Fitting an antibody to a Bartonella YdaU family protein

How can an antibody cover hydrophobic side chains when charged and polar groups lie all around them? This site on a YdaU family protein from Bartonella mixes phenylalanine and isoleucine with lysines and carboxylates, which need either water or a polar partner.

Target sequence: MSNGMPWVRFYLYDWISGTNGMTLEQRGAYMTLLVLMYEKKAPLKTDFETLARACNCSQKKFAAIVEYLIKNDKLIQKDDGLWNTRVEKELKEAAFTQEQEGNYDE

Starting antibody Fv: VH: QVQLLESGAELARPGASVKLSCKASGYSSTSLGMQWVRQRPGQGLEWIGAIDFYYGKGRYSQKFKGKATLTADTSSSTASMQLSSLASEDSAVYYCARGAFTPYYWGQGTSVTVSS VL: DIQMTQSPSSLSASLGGKVTITCKANQDIKNQLAWYQHKPGKGPRLLIYYTSILRSGISSRFSGSGSGRDYSFSISNLEPEDAATYYCLQGRGYPRTFGGGTKLEIK

The predicted pose of the binder on its target:
Amino acid sequence: MSNGMPWVRFYLYDWISGTNGMTLEQRGAYMTLLVLMYEKKAPLKTDFETLARACNCSQKKFAAIVEYLIKNDKLIQKDDGLWNTRVEKELKEAAFTQEQEGNYDE
Amino acid sequence: QVQLLESGAELARPGASVKLSCKASGYSSTSLGMQWVRQRPGQGLEWIGAIDFYYGKGRYSQKFKGKATLTADTSSSTASMQLSSLASEDSAVYYCARGAFTPYYWGQGTSVTVSS
Amino acid sequence: DIQMTQSPSSLSASLGGKVTITCKANQDIKNQLAWYQHKPGKGPRLLIYYTSILRSGISSRFSGSGSGRDYSFSISNLEPEDAATYYCLQGRGYPRTFGGGTKLEIK
């Protein structure tokens, strides 16, 4: 049974404000990591080989970008993995809205 | 610039408890947790545990479960470690450290001396 | 638990020389290894993380390499200030674990 959709809400001004000052590579990796967290609905294990491949960059560059993102409060650590508080909030809100509207299994 | 300010030296008797604190300044963030490390005289570095500021969840090495209790106060950017049932083996320098996936910033160390 | 075997336990070397320290893990740690310098009376200082990434502001005389279970750390063109104890730390699993340390003396 599918519990999700292939899309999530995206708040345009939160993105613009939150990524101000990031390089193209930092923004690209950040977005990719957020998408993976939404898809998995769980923190990403710190397997830099796999995650760097997903971001199409070297492990060295990926490690530096993750360091930047955590130092600037864009990522947190949860359960020995990479996580994001906005993703957590959106997943909780999506689950709540689904319950309020009734889960119709047609 | 991140700075970690540890509490002052402690002198305690066997069986007592002490509470060490570590305050982060110059870089306010809930995404960085706090790790604790000790060094006994003549020994290497030992990892004690870690706590995150966002969830308040601690992790411990097996050796320090029941010995150390980690807490965090996000509003003051302060992490604390309580050491209970102190023994002479607990005499050491205790460090706090902060970092994303490895300890990056370190405190100056807090000396704990346990003697009768 | 992941165990780190660091060698040698001590070294003595001349100014301008080069030294190499190794750490071996008892399982694959996926390059999640850091190297620290520790001097008496000070907190440890991070030099290298994720096997080979130099911390901002650290001299390029320090280098790291390795993969899987086997990792190396080198200091080239030794200076008097390099006298210290050096530790590896694995970040792959909990609990985190240090190597036993290597005391470097400069003669």

Numbering is sequential along each chain. Every structure and every effect on binding described here comes from computation, not experiment.

At the start, heavy-chain Phe101 and light-chain Tyr50 meet target Phe48, while heavy-chain Ser31, Tyr54 and Tyr55 gather around target Ile76. Each mutant is made from, and compared with, the working design, meaning the best so far.

1. What happens on changing heavy-chain tyrosine 27 to phenylalanine and heavy-chain glycine 99 to aspartate? Result: The modelled interface deteriorates sharply. Tyr27 in CDR-H1 rests against target Lys71, and Gly99 in CDR-H3 grazes target Gln77. The mutant has no reliable pose, so contacts cannot show whether the lost hydroxyl or the added charge matters more.

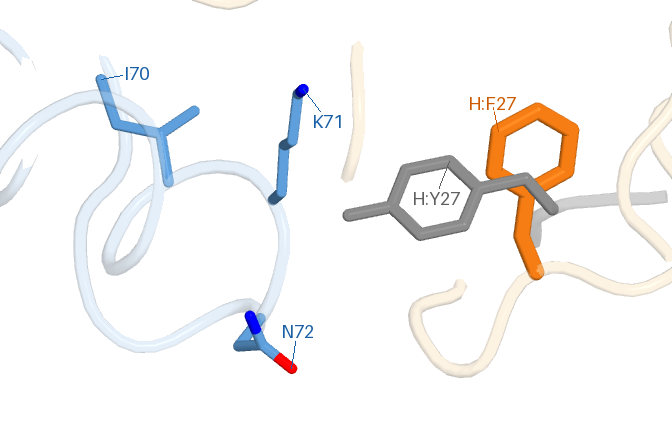
Heavy-chain tyrosine 27 to phenylalanine, with the old side chain gray, the new one orange, and target Ile70, Lys71 and Asn72 blue. The close-ups each come from a single predicted structure, whose polar contacts are dashed; the text counts only contacts that most of the models share.

2. What about heavy-chain tyrosine 55 to phenylalanine with light-chain tyrosine 50 to glycine? Result: This is a far poorer predicted binder, with no dependable placement. Tyr55 lies against target Ile76, Lys78 and Glu88, hydrogen-bonding to the last. Tyr50 covers target Phe48 and hydrogen-bonds to Gln59. The replacements remove both hydroxyls and an entire ring, probably costing polar and nonpolar contact together.

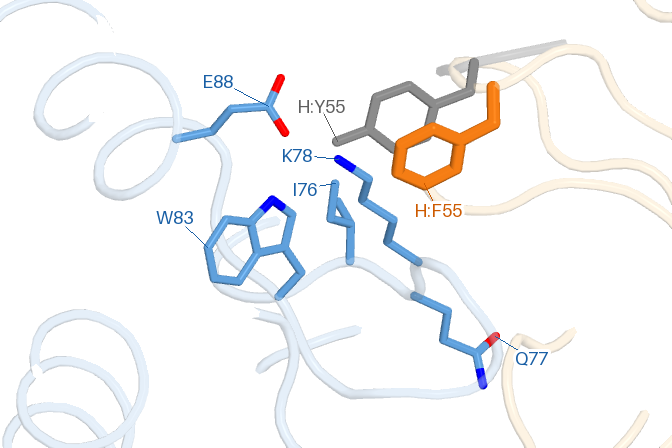
Heavy-chain tyrosine 55 to phenylalanine, overlaid on the earlier pose beside target Ile76, Lys78 and Glu88.

3. How do heavy-chain serine 31 to glycine and heavy-chain tyrosine 104 to proline fare? Result: The modelled interface deteriorates. Ser31 touches target Ile70 and Ile76 and hydrogen-bonds to Asp73, whereas glycine only brushes Ile76 and Gln77. Tyr104 leans on target Glu67, but proline finds no lasting contact. Either loss could explain the decline.

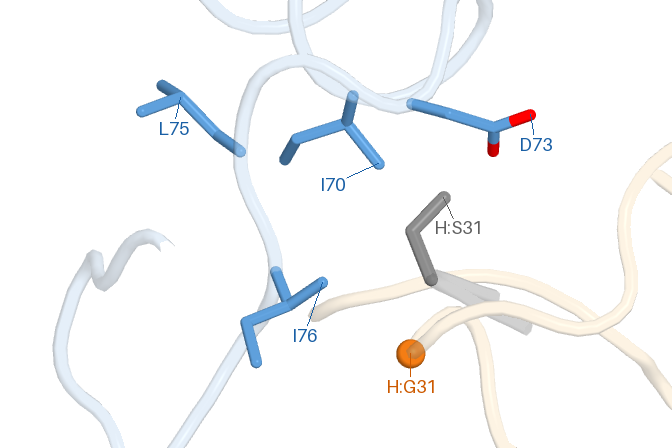
Heavy-chain serine 31 to glycine, near target Ile70, Asp73, Leu75 and Ile76.

4. What follows from heavy-chain tyrosine 54 to methionine and light-chain tyrosine 49 to lysine? Result: The mutant is a much poorer predicted binder, and its pose is uncertain. Tyr54 in CDR-H2 sits on target Ile76 and Thr85, where a flexible chain may substitute badly for a flat ring. Framework Tyr49 has no consistent target contact at this stage, though it might support nearby loops.

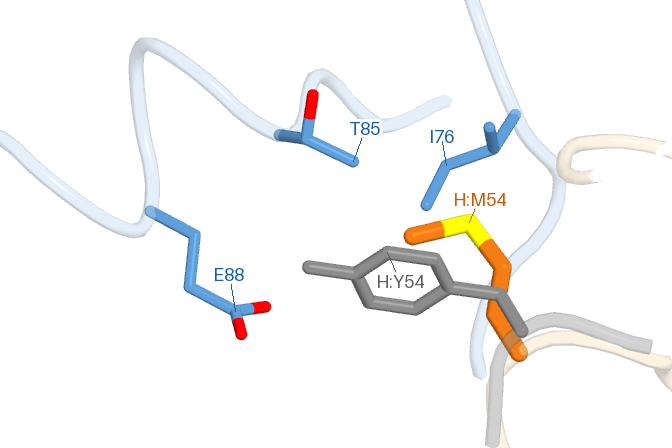
Heavy-chain tyrosine 54 to methionine, overlaid on the earlier pose beside target Ile76, Thr85 and Glu88.

5. What comes of heavy-chain arginine 59 to threonine and light-chain glutamine 32 to phenylalanine? Result: The modelled interface improves, and both replacements enter the working design. Gln32 in CDR-L1 only skims target Thr46, while Phe32 settles against Thr46 and Phe48, plausibly burying more hydrophobic surface. Thr59 gives up arginine's faint contact with target Asp79 and Asp80. Elsewhere, light-chain Arg92 gains a hydrogen bond to the target Thr46 backbone, and light-chain Arg96 loses its salt bridge to target Asp80. Neither replacement is tested alone.

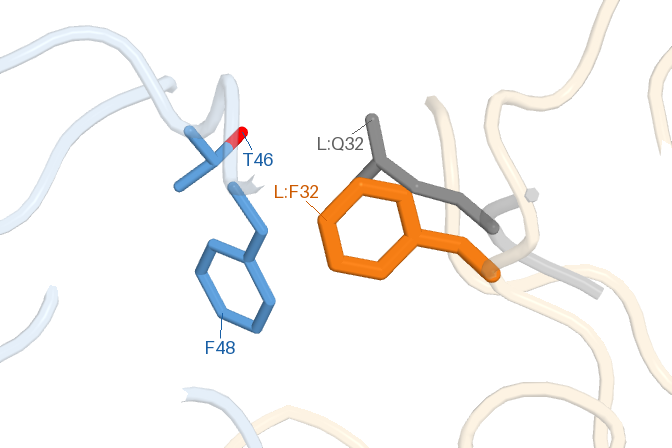
Light-chain glutamine 32 to phenylalanine, beside target Thr46 and Phe48.

6. What do heavy-chain threonine 30 to serine and heavy-chain serine 31 to alanine do? Result: They give a far poorer predicted binder that cannot be placed reliably. Thr30 hardly reaches the target, but Ser31 contacts target Ile76 and hydrogen-bonds to Asp73 and the Leu75 backbone. Alanine's lack of a hydroxyl is a plausible cause.

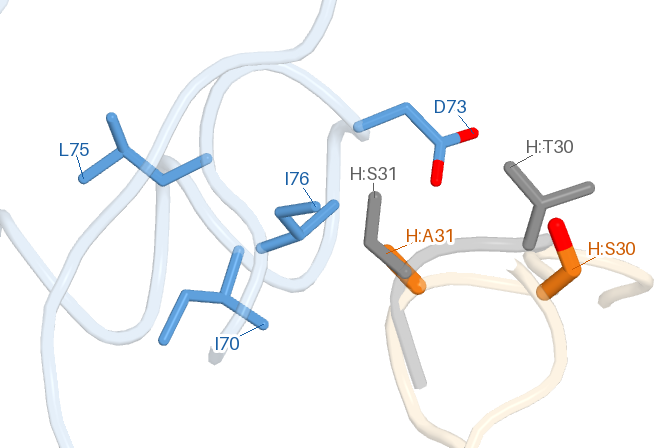
Heavy-chain threonine 30 to serine and serine 31 to alanine, near target Ile70, Asp73, Leu75 and Ile76.

7. How about heavy-chain threonine 30 to histidine with heavy-chain tyrosine 54 to asparagine? Result: The modelled interface deteriorates greatly. His30 stays marginal near target Asp73, and the smaller Asn54 keeps target Ile76 but loses Thr85. The pose shifts, parting heavy-chain Tyr27 from target Lys71 and breaking the hydrogen bond from heavy-chain Ser31 to target Leu75. The harm thus seems to spread beyond the replaced residues.

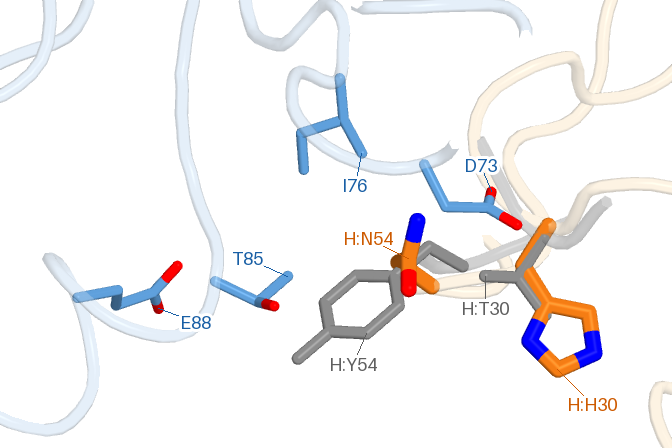
Heavy-chain threonine 30 to histidine and tyrosine 54 to asparagine, near target Asp73, Ile76, Thr85 and Glu88.

8. What is the effect of heavy-chain phenylalanine 101 to histidine and light-chain tyrosine 50 to methionine? Result: A much poorer predicted binder emerges, without a trustworthy pose. Both original rings touch target Phe48, with Phe101 also meeting target Gln77 and Tyr50 meeting target Gln59 and Ala63. Polar histidine may suit this patch less, and methionine cannot reproduce the hydroxyl's bond to Gln59.

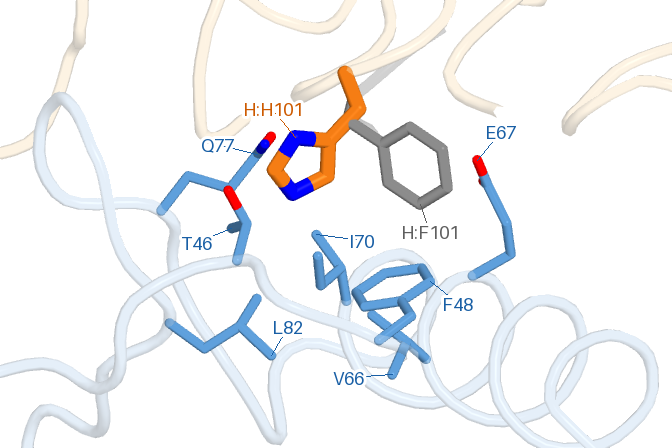
Heavy-chain phenylalanine 101 to histidine, overlaid on the earlier pose near target Phe48, Ile70 and Gln77.

9. And light-chain tyrosine 50 to threonine with light-chain arginine 92 to lysine? Result: The modelled interface deteriorates severely, leaving the new contacts uncertain. Threonine retains a hydroxyl but is probably too short to span target Phe48, Gln59 and Ala63. Lysine retains the charge but may miss arginine's hydrogen bond to the target Thr46 backbone.

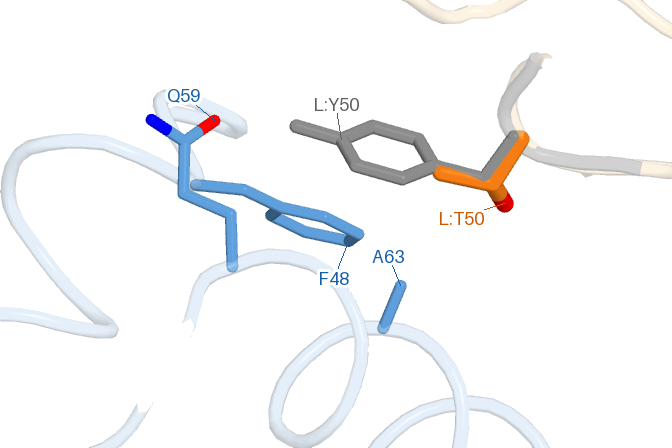
Light-chain tyrosine 50 to threonine, overlaid on the earlier pose beside target Phe48, Gln59 and Ala63.

10. Where do heavy-chain serine 28 to valine and heavy-chain glycine 33 to proline lead? Result: This is a better predicted binder and becomes the working design. Val28 loses serine's slight touch on target Asp73, and Pro33 just reaches target Gln77. Their heavy-chain neighbours rearrange: Tyr27 trades target Lys71 for a hydrogen bond to Asp73, Ser29 gains contact with target Lys71 and a bond to the Ile70 backbone, and Ser31 loses its backbone bond to target Asp73. The benefit may be indirect, through a reshaped or stiffer CDR-H1.

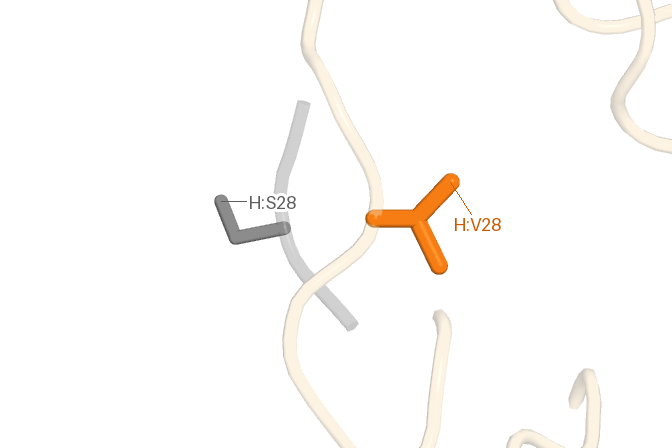
Heavy-chain serine 28 to valine, with no target residue close enough to draw.

11. What happens with heavy-chain threonine 30 to tyrosine and light-chain isoleucine 53 to tyrosine? Result: The modelled interface deteriorates markedly, and no convincing pose appears. Ile53 fits against helical target residues Lys60, Ala63 and Ala64, while Thr30 grazes target Asp73. A bulky ring might crowd either position.

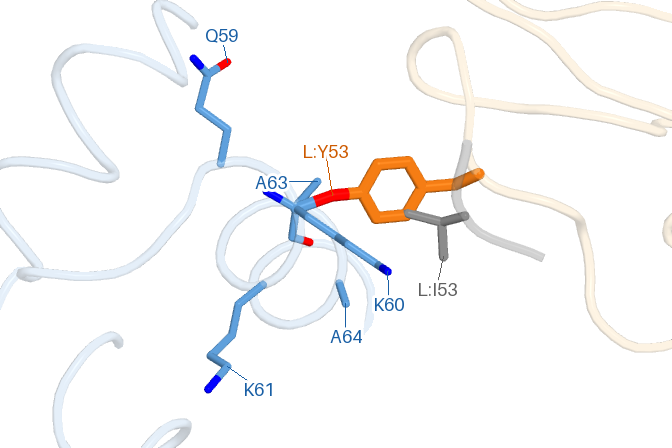
Light-chain isoleucine 53 to tyrosine, near target Lys60, Ala63 and Ala64.

12. How do heavy-chain tyrosine 105 to asparagine and light-chain arginine 96 to leucine fare? Result: The mutant is a far poorer predicted binder with an unresolved placement. Tyr105 only brushes target Lys71, and Arg96 scarcely meets target Gln77, so these contacts do not explain the large drop.

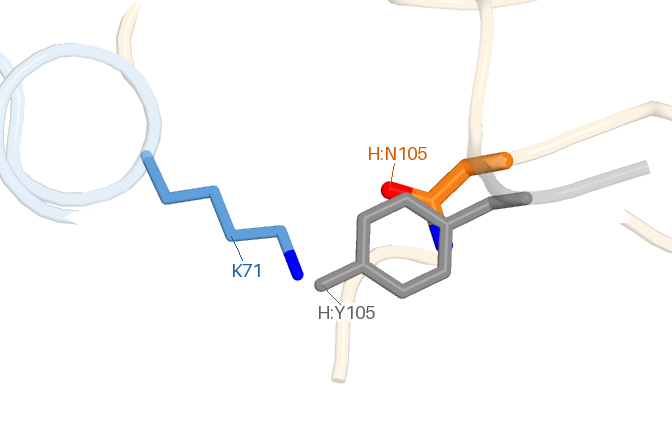
Heavy-chain tyrosine 105 to asparagine, beside target Lys71.

13. What about heavy-chain tyrosine 54 to asparagine with heavy-chain tyrosine 104 to glutamine? Result: The modelled interface deteriorates steeply, and the pose is unreliable. Tyr54 covers target Ile76 and Thr85, and Tyr104 lies along target Glu67 and Lys71. Amides can hydrogen-bond but probably offer too little packing surface to replace these rings.

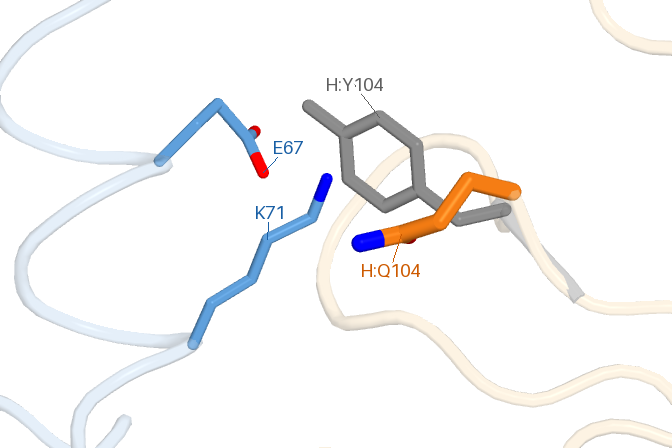
Heavy-chain tyrosine 104 to glutamine, overlaid on the earlier pose beside target Glu67 and Lys71.

14. What follows from heavy-chain glycine 58 to alanine and light-chain arginine 55 to glutamate? Result: The modelled interface improves, and the working design takes both replacements. Position 58 has no stable target contact before or after. Unlike Arg55, Glu55 lightly touches target Lys71, and heavy-chain Tyr27 now also rests on target Asp73. A negative charge near the lysine may help, though alanine could contribute by steadying CDR-H2.

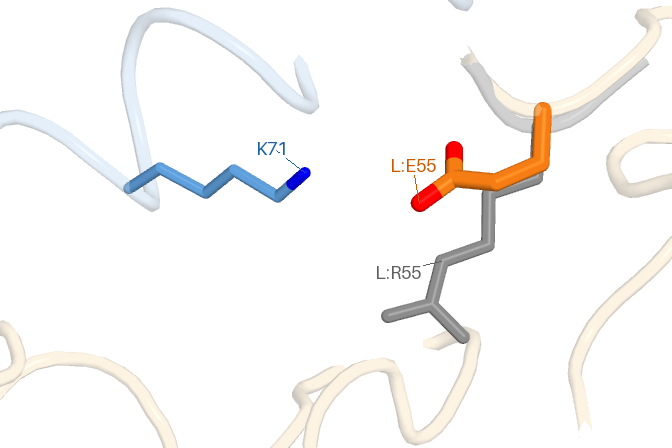
Light-chain arginine 55 to glutamate, near target Lys71.

15. What do heavy-chain threonine 30 to lysine and heavy-chain threonine 59 to arginine do? Result: Predicted binding is essentially unchanged, and the working design stays. Lys30, like threonine, only skims target Asp73. The restored Arg59 forms a salt bridge with target Asp80 that Thr59 lacks. Perhaps the cost of shedding water offsets that attraction, or the replacements cancel.

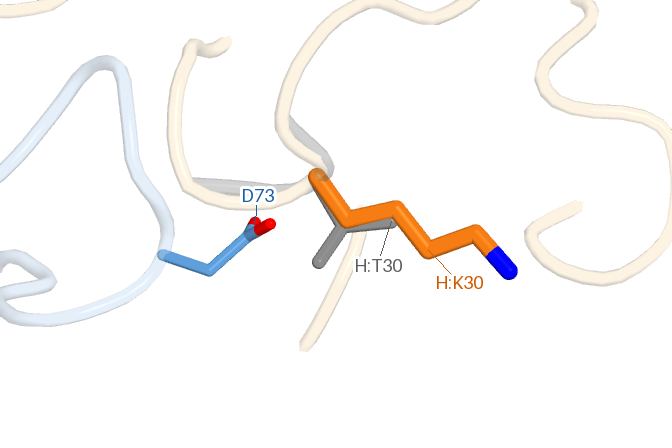
Heavy-chain threonine 30 to lysine, near target Asp73.

16. What comes of heavy-chain serine 31 to glycine and heavy-chain phenylalanine 101 to leucine? Result: They make a poorer predicted binder. Glycine loses the hydrogen bond to the target Leu75 backbone and merely grazes Ile76. Phe101 nestles among target Thr46, Phe48, Ile70, Gln77 and Leu82, whereas leucine meets only Phe48 and Glu67, suggesting that it fills this space less well.

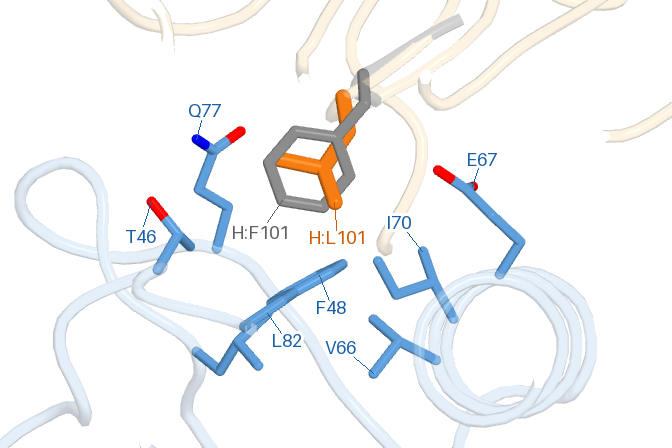
Heavy-chain phenylalanine 101 to leucine, among target Thr46, Phe48, Glu67, Ile70, Gln77 and Leu82.

The best design overall is mutant 14, a far better predicted binder than the start, with a confidently modelled interface. It carries heavy-chain Val28, Pro33, Ala58 and Thr59, and light-chain Phe32 and Glu55.

Final sequence: VH: QVQLLESGAELARPGASVKLSCKASGYVSTSLPMQWVRQRPGQGLEWIGAIDFYYGKATYSQKFKGKATLTADTSSSTASMQLSSLASEDSAVYYCARGAFTPYYWGQGTSVTVSS VL: DIQMTQSPSSLSASLGGKVTITCKANQDIKNFLAWYQHKPGKGPRLLIYYTSILESGISSRFSGSGSGRDYSFSISNLEPEDAATYYCLQGRGYPRTFGGGTKLEIK

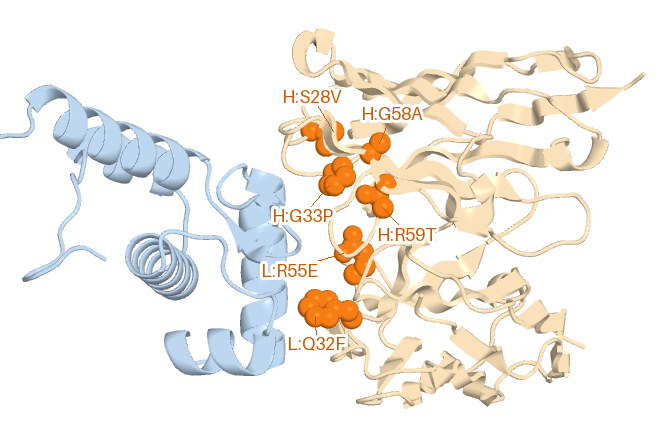
The whole final complex, with the target pale blue, the binder pale orange and side chains that differ from the start as orange spheres.

What does this target want from a binder? The predictions favor aromatic rings around target Phe48, supplied by heavy-chain Phe101 and light-chain Phe32 and Tyr50, and around target Ile76, supplied by heavy-chain Tyr54 and Tyr55. Tyrosine suits places where packing and hydrogen bonding coincide: light-chain Tyr50 pairs with target Gln59, and heavy-chain Tyr27, Tyr55 and Tyr104 with target Asp73, Glu88 and Glu67, respectively.

They also favor small hydroxyl side chains at heavy-chain 29 and 31 and arginine at light-chain 92, all bonding to the target backbone. Aliphatic residues complete the fit, with heavy-chain Leu32 and Ala100 on target Ile70 and light-chain Ile53 on target Ala63 and Ala64.

Because the replacements come in pairs, individual preferences remain inferences. Still, the predictions argue against shrinking the contacting rings, removing the heavy-chain Ser31 hydroxyl, enlarging light-chain Ile53 or relying on an added salt bridge. They favor keeping the central contacts and adjusting positions at their edge.